The target was a bacterial HPt domain-containing protein: MTTPIPVVIDQDLEDIVPGYLENRQKDIKDLNKALEEGDFQTASVLGHRMKGSGAGYGFDEITEIGKTIELAAKASDSSAIAEGVSRLVDYLERVEISYE

The binder was a nanobody, numbered sequentially along its chain, which started as: QVQLVESGGGSVQAGGSLRLSCAASGRSVSDFDIAWFRQAPGKERENVAVIFADGGSTYYAESVKGRFTISRDNAKNTVYLQMNSLKPEDTAVYYCAAYGYDYEGGIPTGFKPYWGQGTQVTVSS

Predicted structure:
């Protein structure tokens, strides 16, 4: 289902959220490179950072994706990392943000 | 919980450089995403640059990419904005803000900004 994912975020965060999301686009590129190189350490670090930051901005799904990627990286499970990256791509395409 | 004090503002000719400082007290700058904003008279406040707590990654507004650099010195508990190749349109009051969790009894209760009082930057042609 390609239904938009509404996310309501505190307006105090409005000016910083675009930069936060731009960094998640960079994470997709870095994770894909890490997969090509078998670099599970980098994937683990990037997953950990998404897990730690997502919910603070109001993106609970980014935290869950980060958990998934971190655990997959610690298990050297490249297929599970790739699935996590696909979830992130899909989420960023579908999220619709409003500020209150 | 955290207090921010900006400094380093002033007047400079176009093409010149300034370095702004955002000195924190009360808590470590490494606990926060730190952003620089600016507001020119009659205009809305705009984000200029961010340095994120997780990994120190950075973001820059398109209008300042390649000219401004944000950095963090944890030992001095300070975030810097190096501004090069300044233009008259960079004239504004510059503010730093720190985004992070509030705590009550060691338990996180919210994620919100703390603001400094601002420092004036004036760029003459």
């Amino acid at each position: 289902m390609t239904t938009p994912i509404p996310v309501v975020i505190d307006q105090d965060l409005e000016d910083i959220v675009p930069g936060y999301l731009e960094n998640r686009q960079k994470d997709i590129k870095d994770l894909n490179k890490a997969l090509e190189e078998g670099d599970f350490q980098t994937a683990s670090v990037l997953g950990h950072r998404m897990k730690g930051s997502g919910a603070g901005y109001g993106f609970d799904e980014i935290t869950e994706i980060g958990k998934t990627i971190e655990l997959a990286a610690k298990a050297s499970d490249s297929s599970a990392i790739a699935e996590g990256v696909s979830r992130l791509v899909d989420y960023l395409e579908r999220v619709e943000i409003s500020y209150e | 919980q955290v207090q921010l004090v900006e400094s380093g503002g002033g007047s400079v000719q176009a093409g010149g450089s300034l370095r702004l400082s955002c000195a924190a007290s009360g808590r470590s700058v490494s606990d926060f995403d730190i952003a620089w904003f600016r507001q020119a008279p009659g205009k809305e406040r705009e984000n200029v640059a961010v340095i994120f707590a997780d990994g120190g990654s950075t973001y820059y507004a398109e209008s300042v990419k390649g000219r401004f650099t944000i950095s963090r010195d944890n030992a001095k508990n300070t975030v810097y904005l190096q501004m090069n190749s300044l233009k008259p349109e960079d004239t504004a009051v510059y503010y730093c803000a720190a985004y992070g969790y509030d705590y009550e009894g060691g338990i996180p209760t919210g994620f919100k900004p703390y603001w400094g009082q601002g420092t004036q930057v004036t760029v003459s042609s």

All structures were generated by a model and all effects on binding were predicted from them, not measured.

The first round made two mutations in CDR3, F111Q and P113W. The binder's Phe111 had rested against the target's Gly56, while Pro113 had no steady contact. The variant was predicted to bind less strongly than the starting design, which remained the template. No reliable pose emerged. Glycine leaves an exposed patch that a flat ring can cover, so losing the phenylalanine may have mattered, though the bulky tryptophan could also have been responsible.

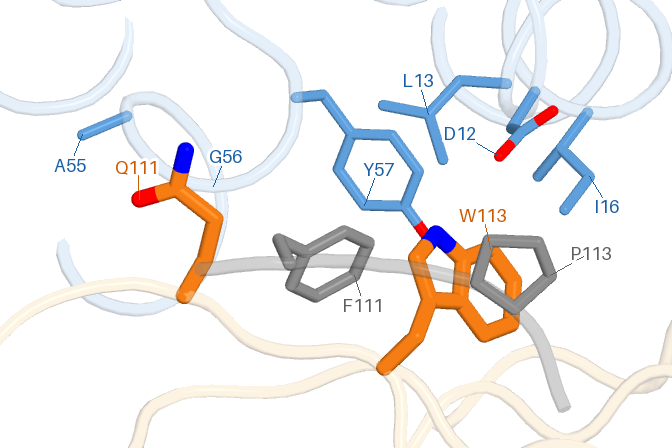
F111Q and P113W near the target's Asp12, Leu13 and Gly56, with old side chains in gray, new ones in orange and target residues in blue. Here and below, any dashes link polar atoms that lie close in one sampled model; the text goes by what most predictions agree on, which may be fewer bonds.

Round 2 combined V50E and F52T in CDR2. Both original residues had packed on the target's Ile16, with Phe52 also reaching Gly19 and Tyr20. The pair was predicted to make the nanobody bind worse, and it was dropped. The model could not place this variant with confidence. A charge beside isoleucine and the loss of an aromatic ring were both plausible costs on such a nonpolar surface.

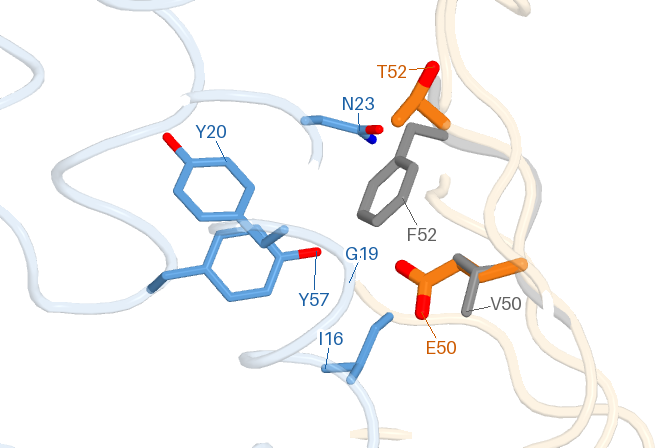
V50E and F52T laid onto the earlier pose, near the target's Ile16, Gly19 and Tyr20.

Round 3 paired F52P with Y99W. The binder's Phe52 had covered target residues Ile16, Gly19 and Tyr20, and its Tyr99, in CDR3, had lain against Leu13 and Ile16. This binder was expected to hold the target less avidly than the template. Its position was uncertain. Proline removed a ring and restricted the backbone, while tryptophan needed more room, but their effects could not be separated.

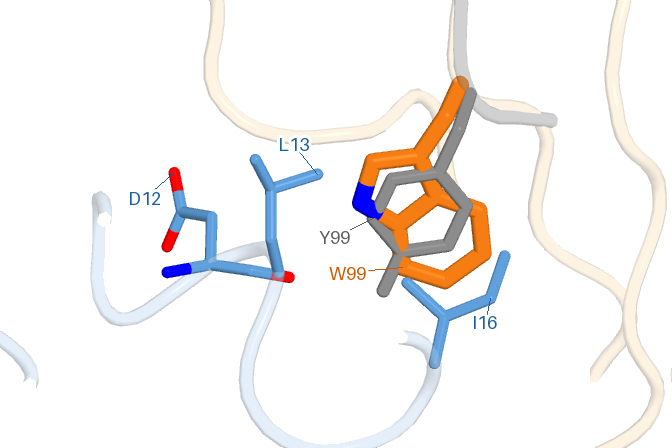
Y99W laid onto the earlier pose, beside the target's Asp12, Leu13 and Ile16.

Round 4 introduced S57P and T58H in CDR2. The binder's Ser57 had hydrogen-bonded to the target's Asn23, and Thr58 had made no consistent contact. By the model's reckoning this was a stronger binder, and it became the template. Pro57 bonded to Asn23 through its backbone, and His58 grazed the target's Lys26. Elsewhere, the binder's Asp54 gained a backbone hydrogen bond to Arg49, and its Tyr101 packed on the target's Gly56 and bonded to that residue's backbone. Proline may have steadied the loop, although neither mutation was tested alone.

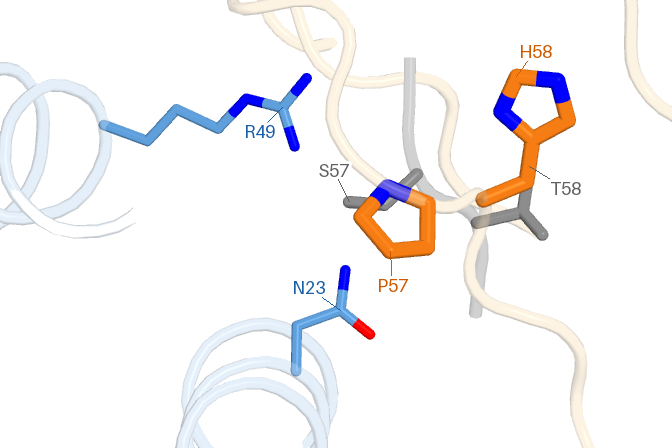
S57P and T58H, with the target's Asn23 and Arg49.

Round 5 tried V50Y, at a CDR2 valine that had packed on the target's Ile16. The variant's computed binding was much weaker than the template's. Tyr50 still touched Ile16 and added packing and a hydrogen bond with the target's Tyr57, but the pose shifted. The binder's Phe52 and Pro57 lost their packing and backbone bond, respectively, with Asn23, and Asp54 lost its backbone bond to Arg49. The larger ring apparently won local contacts by displacing the rest of the loop.

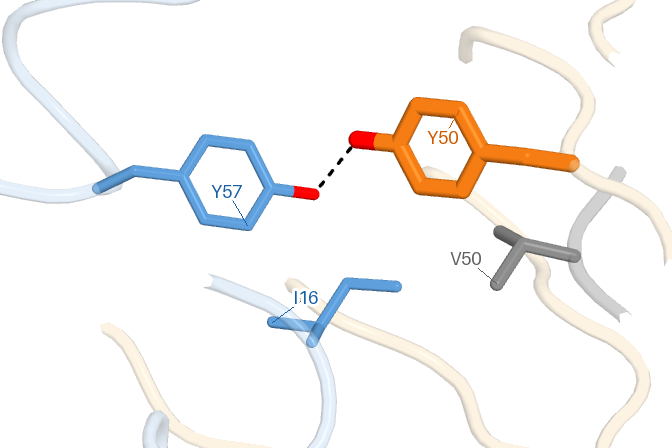
V50Y, with the target's Ile16 and Tyr57.

Round 6 made Y99R and F111L in CDR3. In the template, Tyr99 had packed on the target's Leu13 and Ile16, and Phe111 on its Leu13, Gly56 and Tyr57. The prediction was for far worse binding, so the template stayed. No dependable complex was modelled. Removing both rings, and bringing a charge to the aliphatic side chains, probably spoiled the cover over this hydrophobic patch.

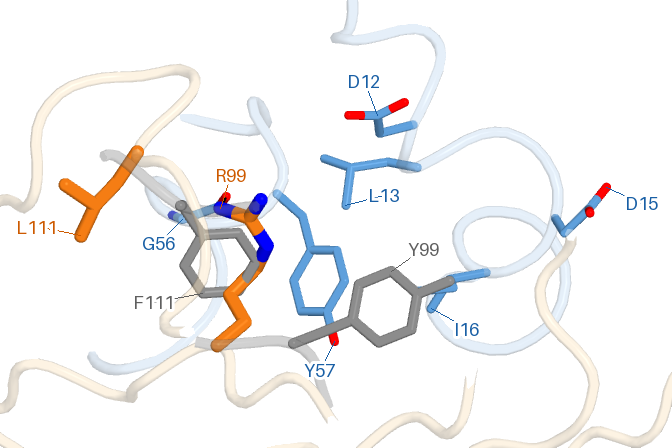
Y99R and F111L near the target's Leu13, Ile16, Gly56 and Tyr57.

Round 7 tested A35Y, where the CDR1 alanine had only brushed the target's Ile16. This binder was expected to be far less avid than the template, and it found no convincing pose. The alanine's light contact evidently did not mean there was room for a ring, which may have crowded either the target or the nanobody's own loops.

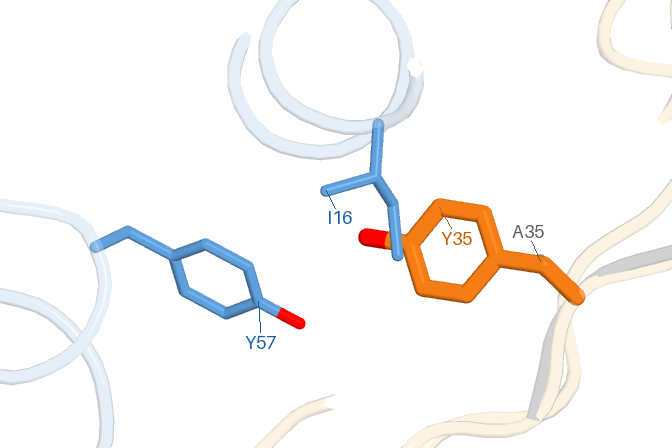
A35Y laid onto the earlier pose, near the target's Ile16 and Tyr57.

Round 8 made G55Y in CDR2, where the glycine backbone had hydrogen-bonded to the target's Arg49. The model judged the variant about as good a binder as the template, and it was not adopted. Tyr55 had no stable partner, and the binder's Tyr59 stopped packing on the target's Gly19. The ring seemed to be accommodated without contributing anything.

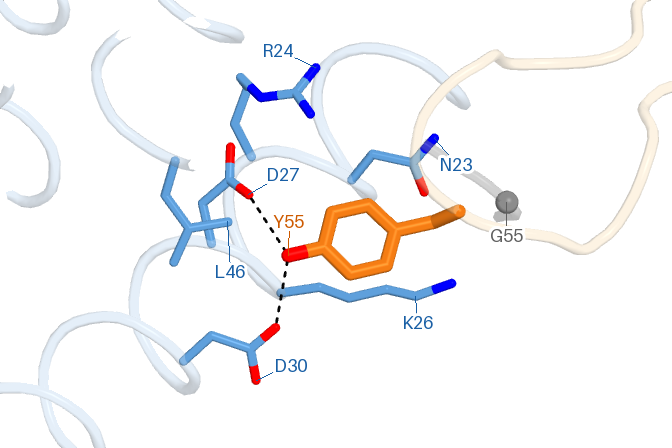
G55Y, with the old binder laid onto the new pose, near the target's Asn23, Arg24 and Asp27.

Round 9 joined D54Q to Y99K. The binder's Asp54, in CDR2, had packed on the target's Arg49 and made a backbone hydrogen bond to it, while Tyr99 had covered Leu13 and Ile16. The variant was predicted to bind far less strongly than the template, and its placement was unresolved. Lysine, like arginine before it, put a charge against nonpolar residues, though this round alone could not exclude a cost from losing the aspartate.

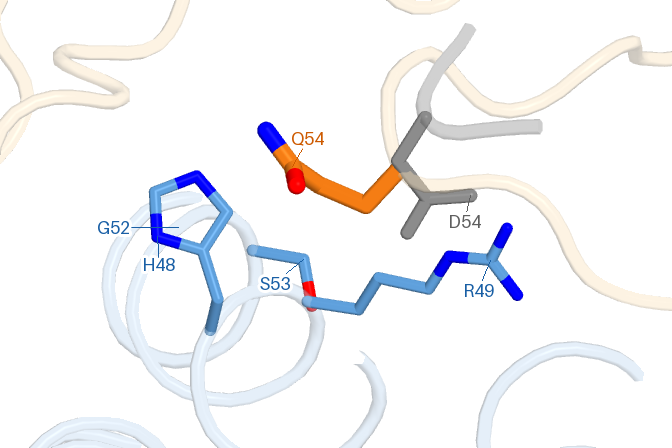
D54Q, with the target's His48, Arg49, Gly52 and Ser53.

Round 10 combined G55I and Y99W. The binder's Gly55 had made its backbone bond to the target's Arg49, and Tyr99 had sat on Leu13 and Ile16. These mutations were predicted to weaken binding and were not kept. Ile55 made no lasting contact, and Trp99 retained both of the tyrosine's partners in a shifted pose. The binder's Tyr101 gained packing on the target's Gly52, but Asp54 lost its backbone bond to Arg49 and Pro113 left Asp12. Tryptophan offered suitable chemistry, but its size or the branched isoleucine may have forced the movement.

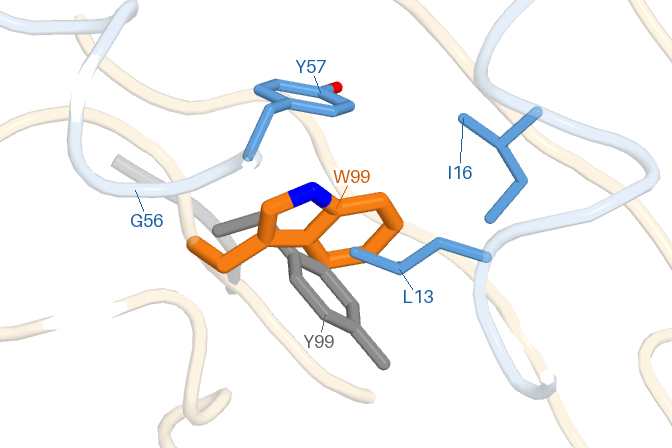
Y99W, with the old binder laid onto the new pose, beside the target's Leu13 and Ile16.

Round 11 brought in D33Y and D54W. The binder's Asp33, in CDR1, had hydrogen-bonded to the target's Tyr57, and Asp54 had engaged Arg49 through packing and its backbone. The resulting binder was expected to attach much less avidly than the template. It could not be positioned reliably. Either large ring might have been too bulky, and the first also removed a carboxylate well suited to a tyrosine hydroxyl.

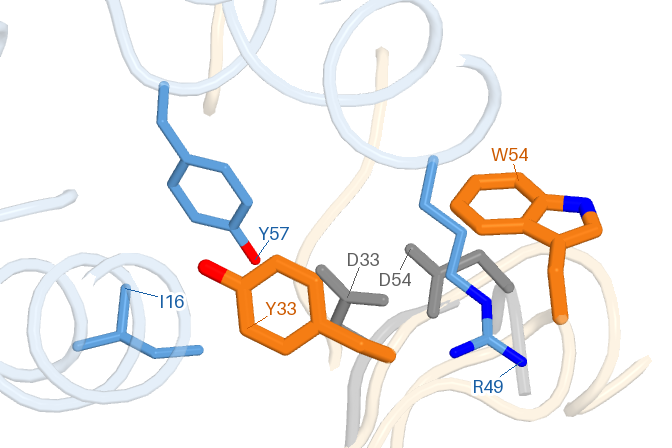
D33Y and D54W laid onto the earlier pose, near the target's Ile16, Arg49 and Tyr57.

Round 12 made D54Q alone, again replacing the aspartate that had packed on and backbone-bonded to the target's Arg49. In the model's estimate this was a stronger binder, and it became the template. Gln54 preserved both interactions and also packed on the target's Gly52, probably because the longer side chain could reach the exposed helix surface there. The result pointed to Y99K as the damaging mutation in round 9.

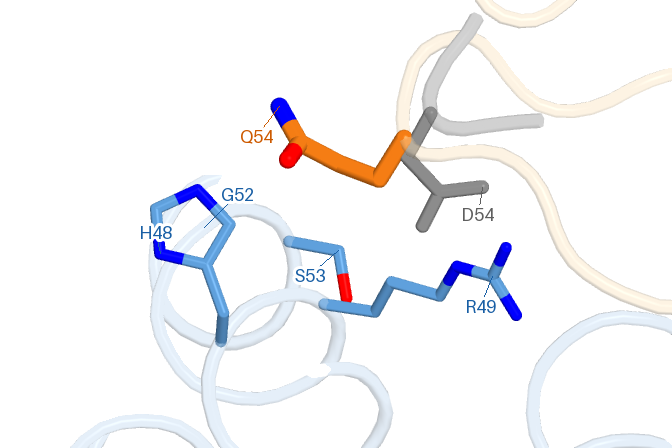
D54Q beside the target's His48, Arg49, Gly52 and Ser53.

Round 13 paired A35T with P113V. The binder's Ala35 had lightly touched the target's Ile16, and Pro113 had packed on Asp12. The variant's modelled binding was much weaker, leaving the template unchanged. Thr35 and Val113 kept those same contacts, so the contacts did not explain the loss. Position 35 may have had little tolerance for anything larger than alanine, but the valine could not be ruled out.

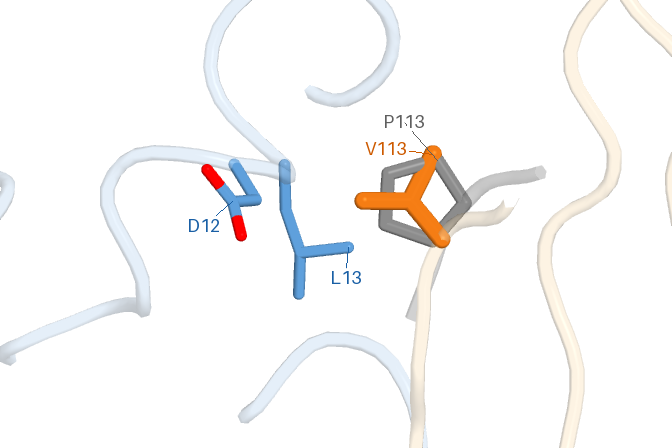
P113V, with the target's Asp12 and Leu13.

Round 14 restored two starting residues through Q54D and P57S. The binder's Gln54 had backbone-bonded to the target's Arg49 and packed on Arg49 and Gly52, while Pro57 had backbone-bonded to Asn23 and packed on Lys26. The reversions were predicted to make binding worse and were discarded. Asp54 formed a salt bridge with Arg49 and Ser57 hydrogen-bonded to Asn23, but the backbone bond to Arg49 and the packing on Gly52 and Lys26 disappeared. An exposed charge pair, which competes with water, apparently could not replace the closer fit.

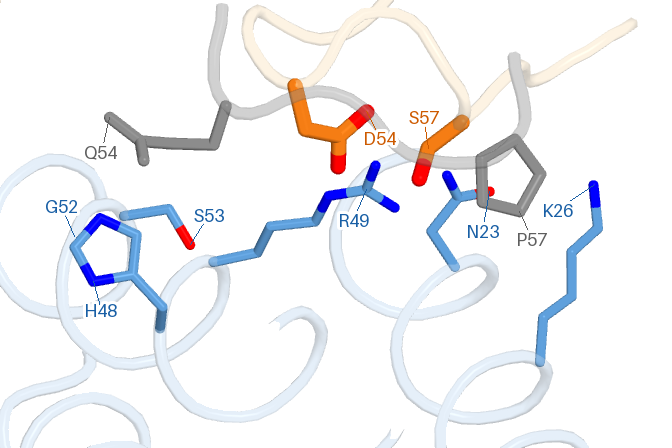
Q54D and P57S near the target's Asn23, Lys26, Arg49 and Gly52.

Round 15 tried G55Q, at a glycine that by then only skimmed the target's Arg49. This binder was expected to be less avid than the template. Gln55 made faint contact with the target's Val45 and Arg49, while the binder's Phe52 came off Tyr20, and Gln54 and Pro57 lost their backbone bonds to Arg49 and Asn23. Glutamine seemed to disturb the loop, although bulk alone was no explanation, since tyrosine had been tolerated on an earlier template.

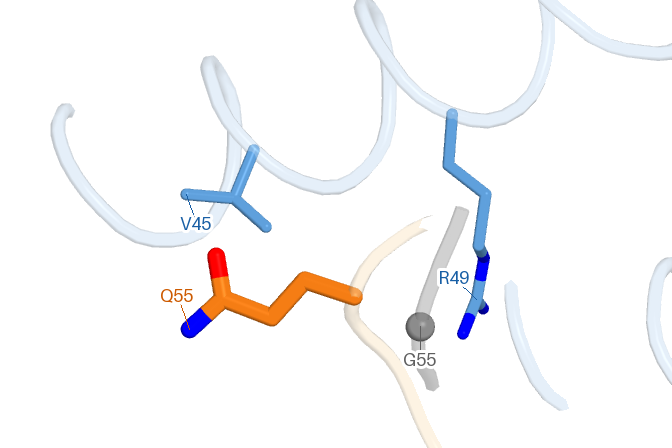
G55Q, with the target's Val45 and Arg49.

Round 16 combined Y59N in CDR2 with P113T in CDR3. The binder's Tyr59 had packed on the target's Gly19 and Glu22, and Pro113 on Asp12. By the model's reckoning the variant was a far stronger binder, and it became the template. Asn59 still packed on Gly19 and added hydrogen bonds to its backbone and to the target's Asn23, while Thr113 stayed against Asp12. A short amide able to both donate and accept hydrogen bonds plausibly suited this stretch of helix, though the threonine may have shared in the gain.

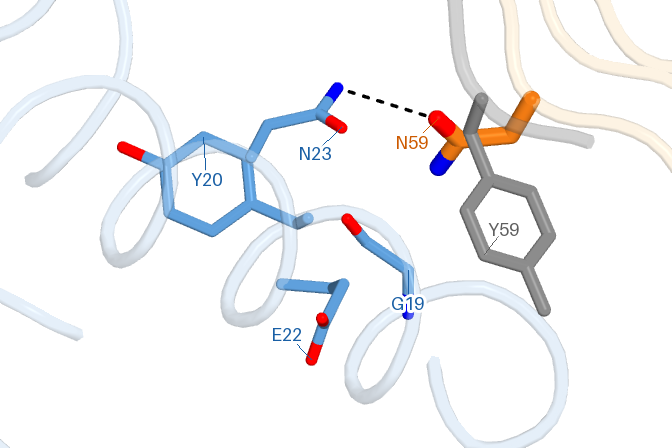
Y59N, with the target's Gly19, Tyr20, Glu22 and Asn23.

Round 17 made G55D and G56K, replacing adjacent CDR2 glycines that had each just touched the target's Arg49. The variant was predicted to bind far less strongly than the template. Asp55 gained a hydrogen bond to the target's Asn23 and a salt bridge with Arg24, but Lys56 sat close to the similarly charged Arg49. The binder's Gln54 came off Gly52, Pro57 lost its backbone bond to Asn23, and Asn59 lost its bond to the Gly19 backbone. Repulsion and a reshaped turn may have outweighed the new pairings.

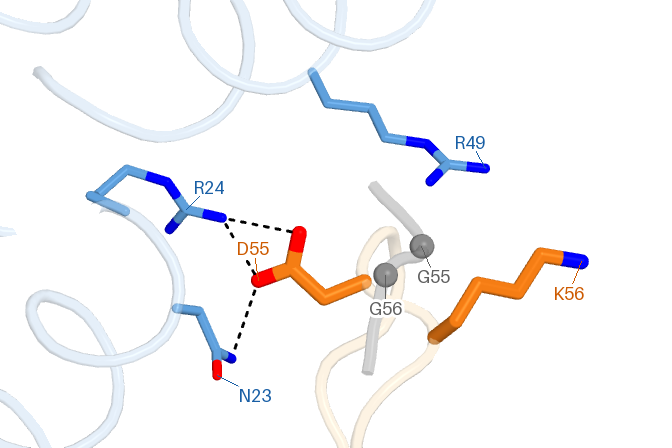
G55D and G56K, with the target's Asn23, Arg24 and Arg49.

Round 18 paired D33I with G55A. The binder's Asp33 had packed on and hydrogen-bonded to the target's Tyr57, and Gly55 had grazed Arg49. Binding was predicted to be far worse, and the template was retained. The model settled on no clear pose. Isoleucine could not supply the hydrogen bond, which was a likely cost, although the alanine might have contributed.

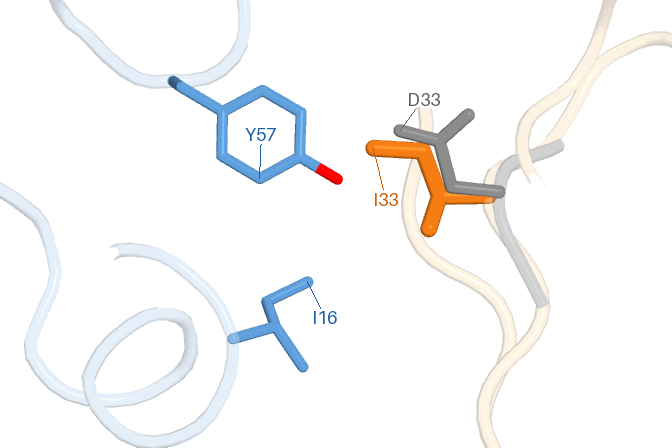
D33I laid onto the earlier pose, near the target's Ile16 and Tyr57.

The best design overall came from round 16 and carried D54Q, S57P, T58H, Y59N and P113T. It had a confidently modelled interface and was predicted to bind far better than the starting nanobody: QVQLVESGGGSVQAGGSLRLSCAASGRSVSDFDIAWFRQAPGKERENVAVIFAQGGPHNYAESVKGRFTISRDNAKNTVYLQMNSLKPEDTAVYYCAAYGYDYEGGIPTGFKTYWGQGTQVTVSS

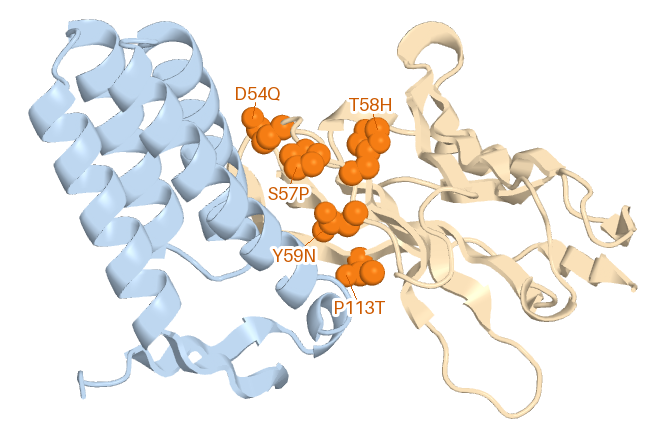
The whole final complex, with the target in pale blue, the binder in pale orange and side chains that differ from the start as orange spheres.

For this target, the predictions favored keeping a closely fitted, largely nonpolar center. The binder's Val50 and aromatic Tyr99 covered the target's Ile16, Tyr99 and Phe111 shared Leu13, and Phe52 lay on Tyr20. The target's Gly56 took the rings of Tyr101 and Phe111, and its Tyr57 took a hydrogen bond from the binder's Asp33. At the margin, the binder's framework Phe37 met Asp15 and its Thr113 met Asp12.

Around that center, the predictions favored neutral residues and hydrogen bonds involving the backbone. Glutamine at binder position 54 fitted the target's Arg49 and Gly52, proline at 57 lay against Asn23 and Lys26, and asparagine at 59 bridged Gly19 and Asn23. Of these, only the glutamine was tried by itself, and it was predicted to help.

The predictions disfavored large rings at binder positions 35 and 50 and a positive charge at 99. Variants that replaced Asp33, Phe52 or Phe111, or put lysine at 56 beside the target's Arg49, also fared poorly, though always with a second mutation present. No variant that replaced the binder's Gly55 was an improvement, and new contacts, even salt bridges, did not pay when the existing CDR2 hydrogen bonds were lost.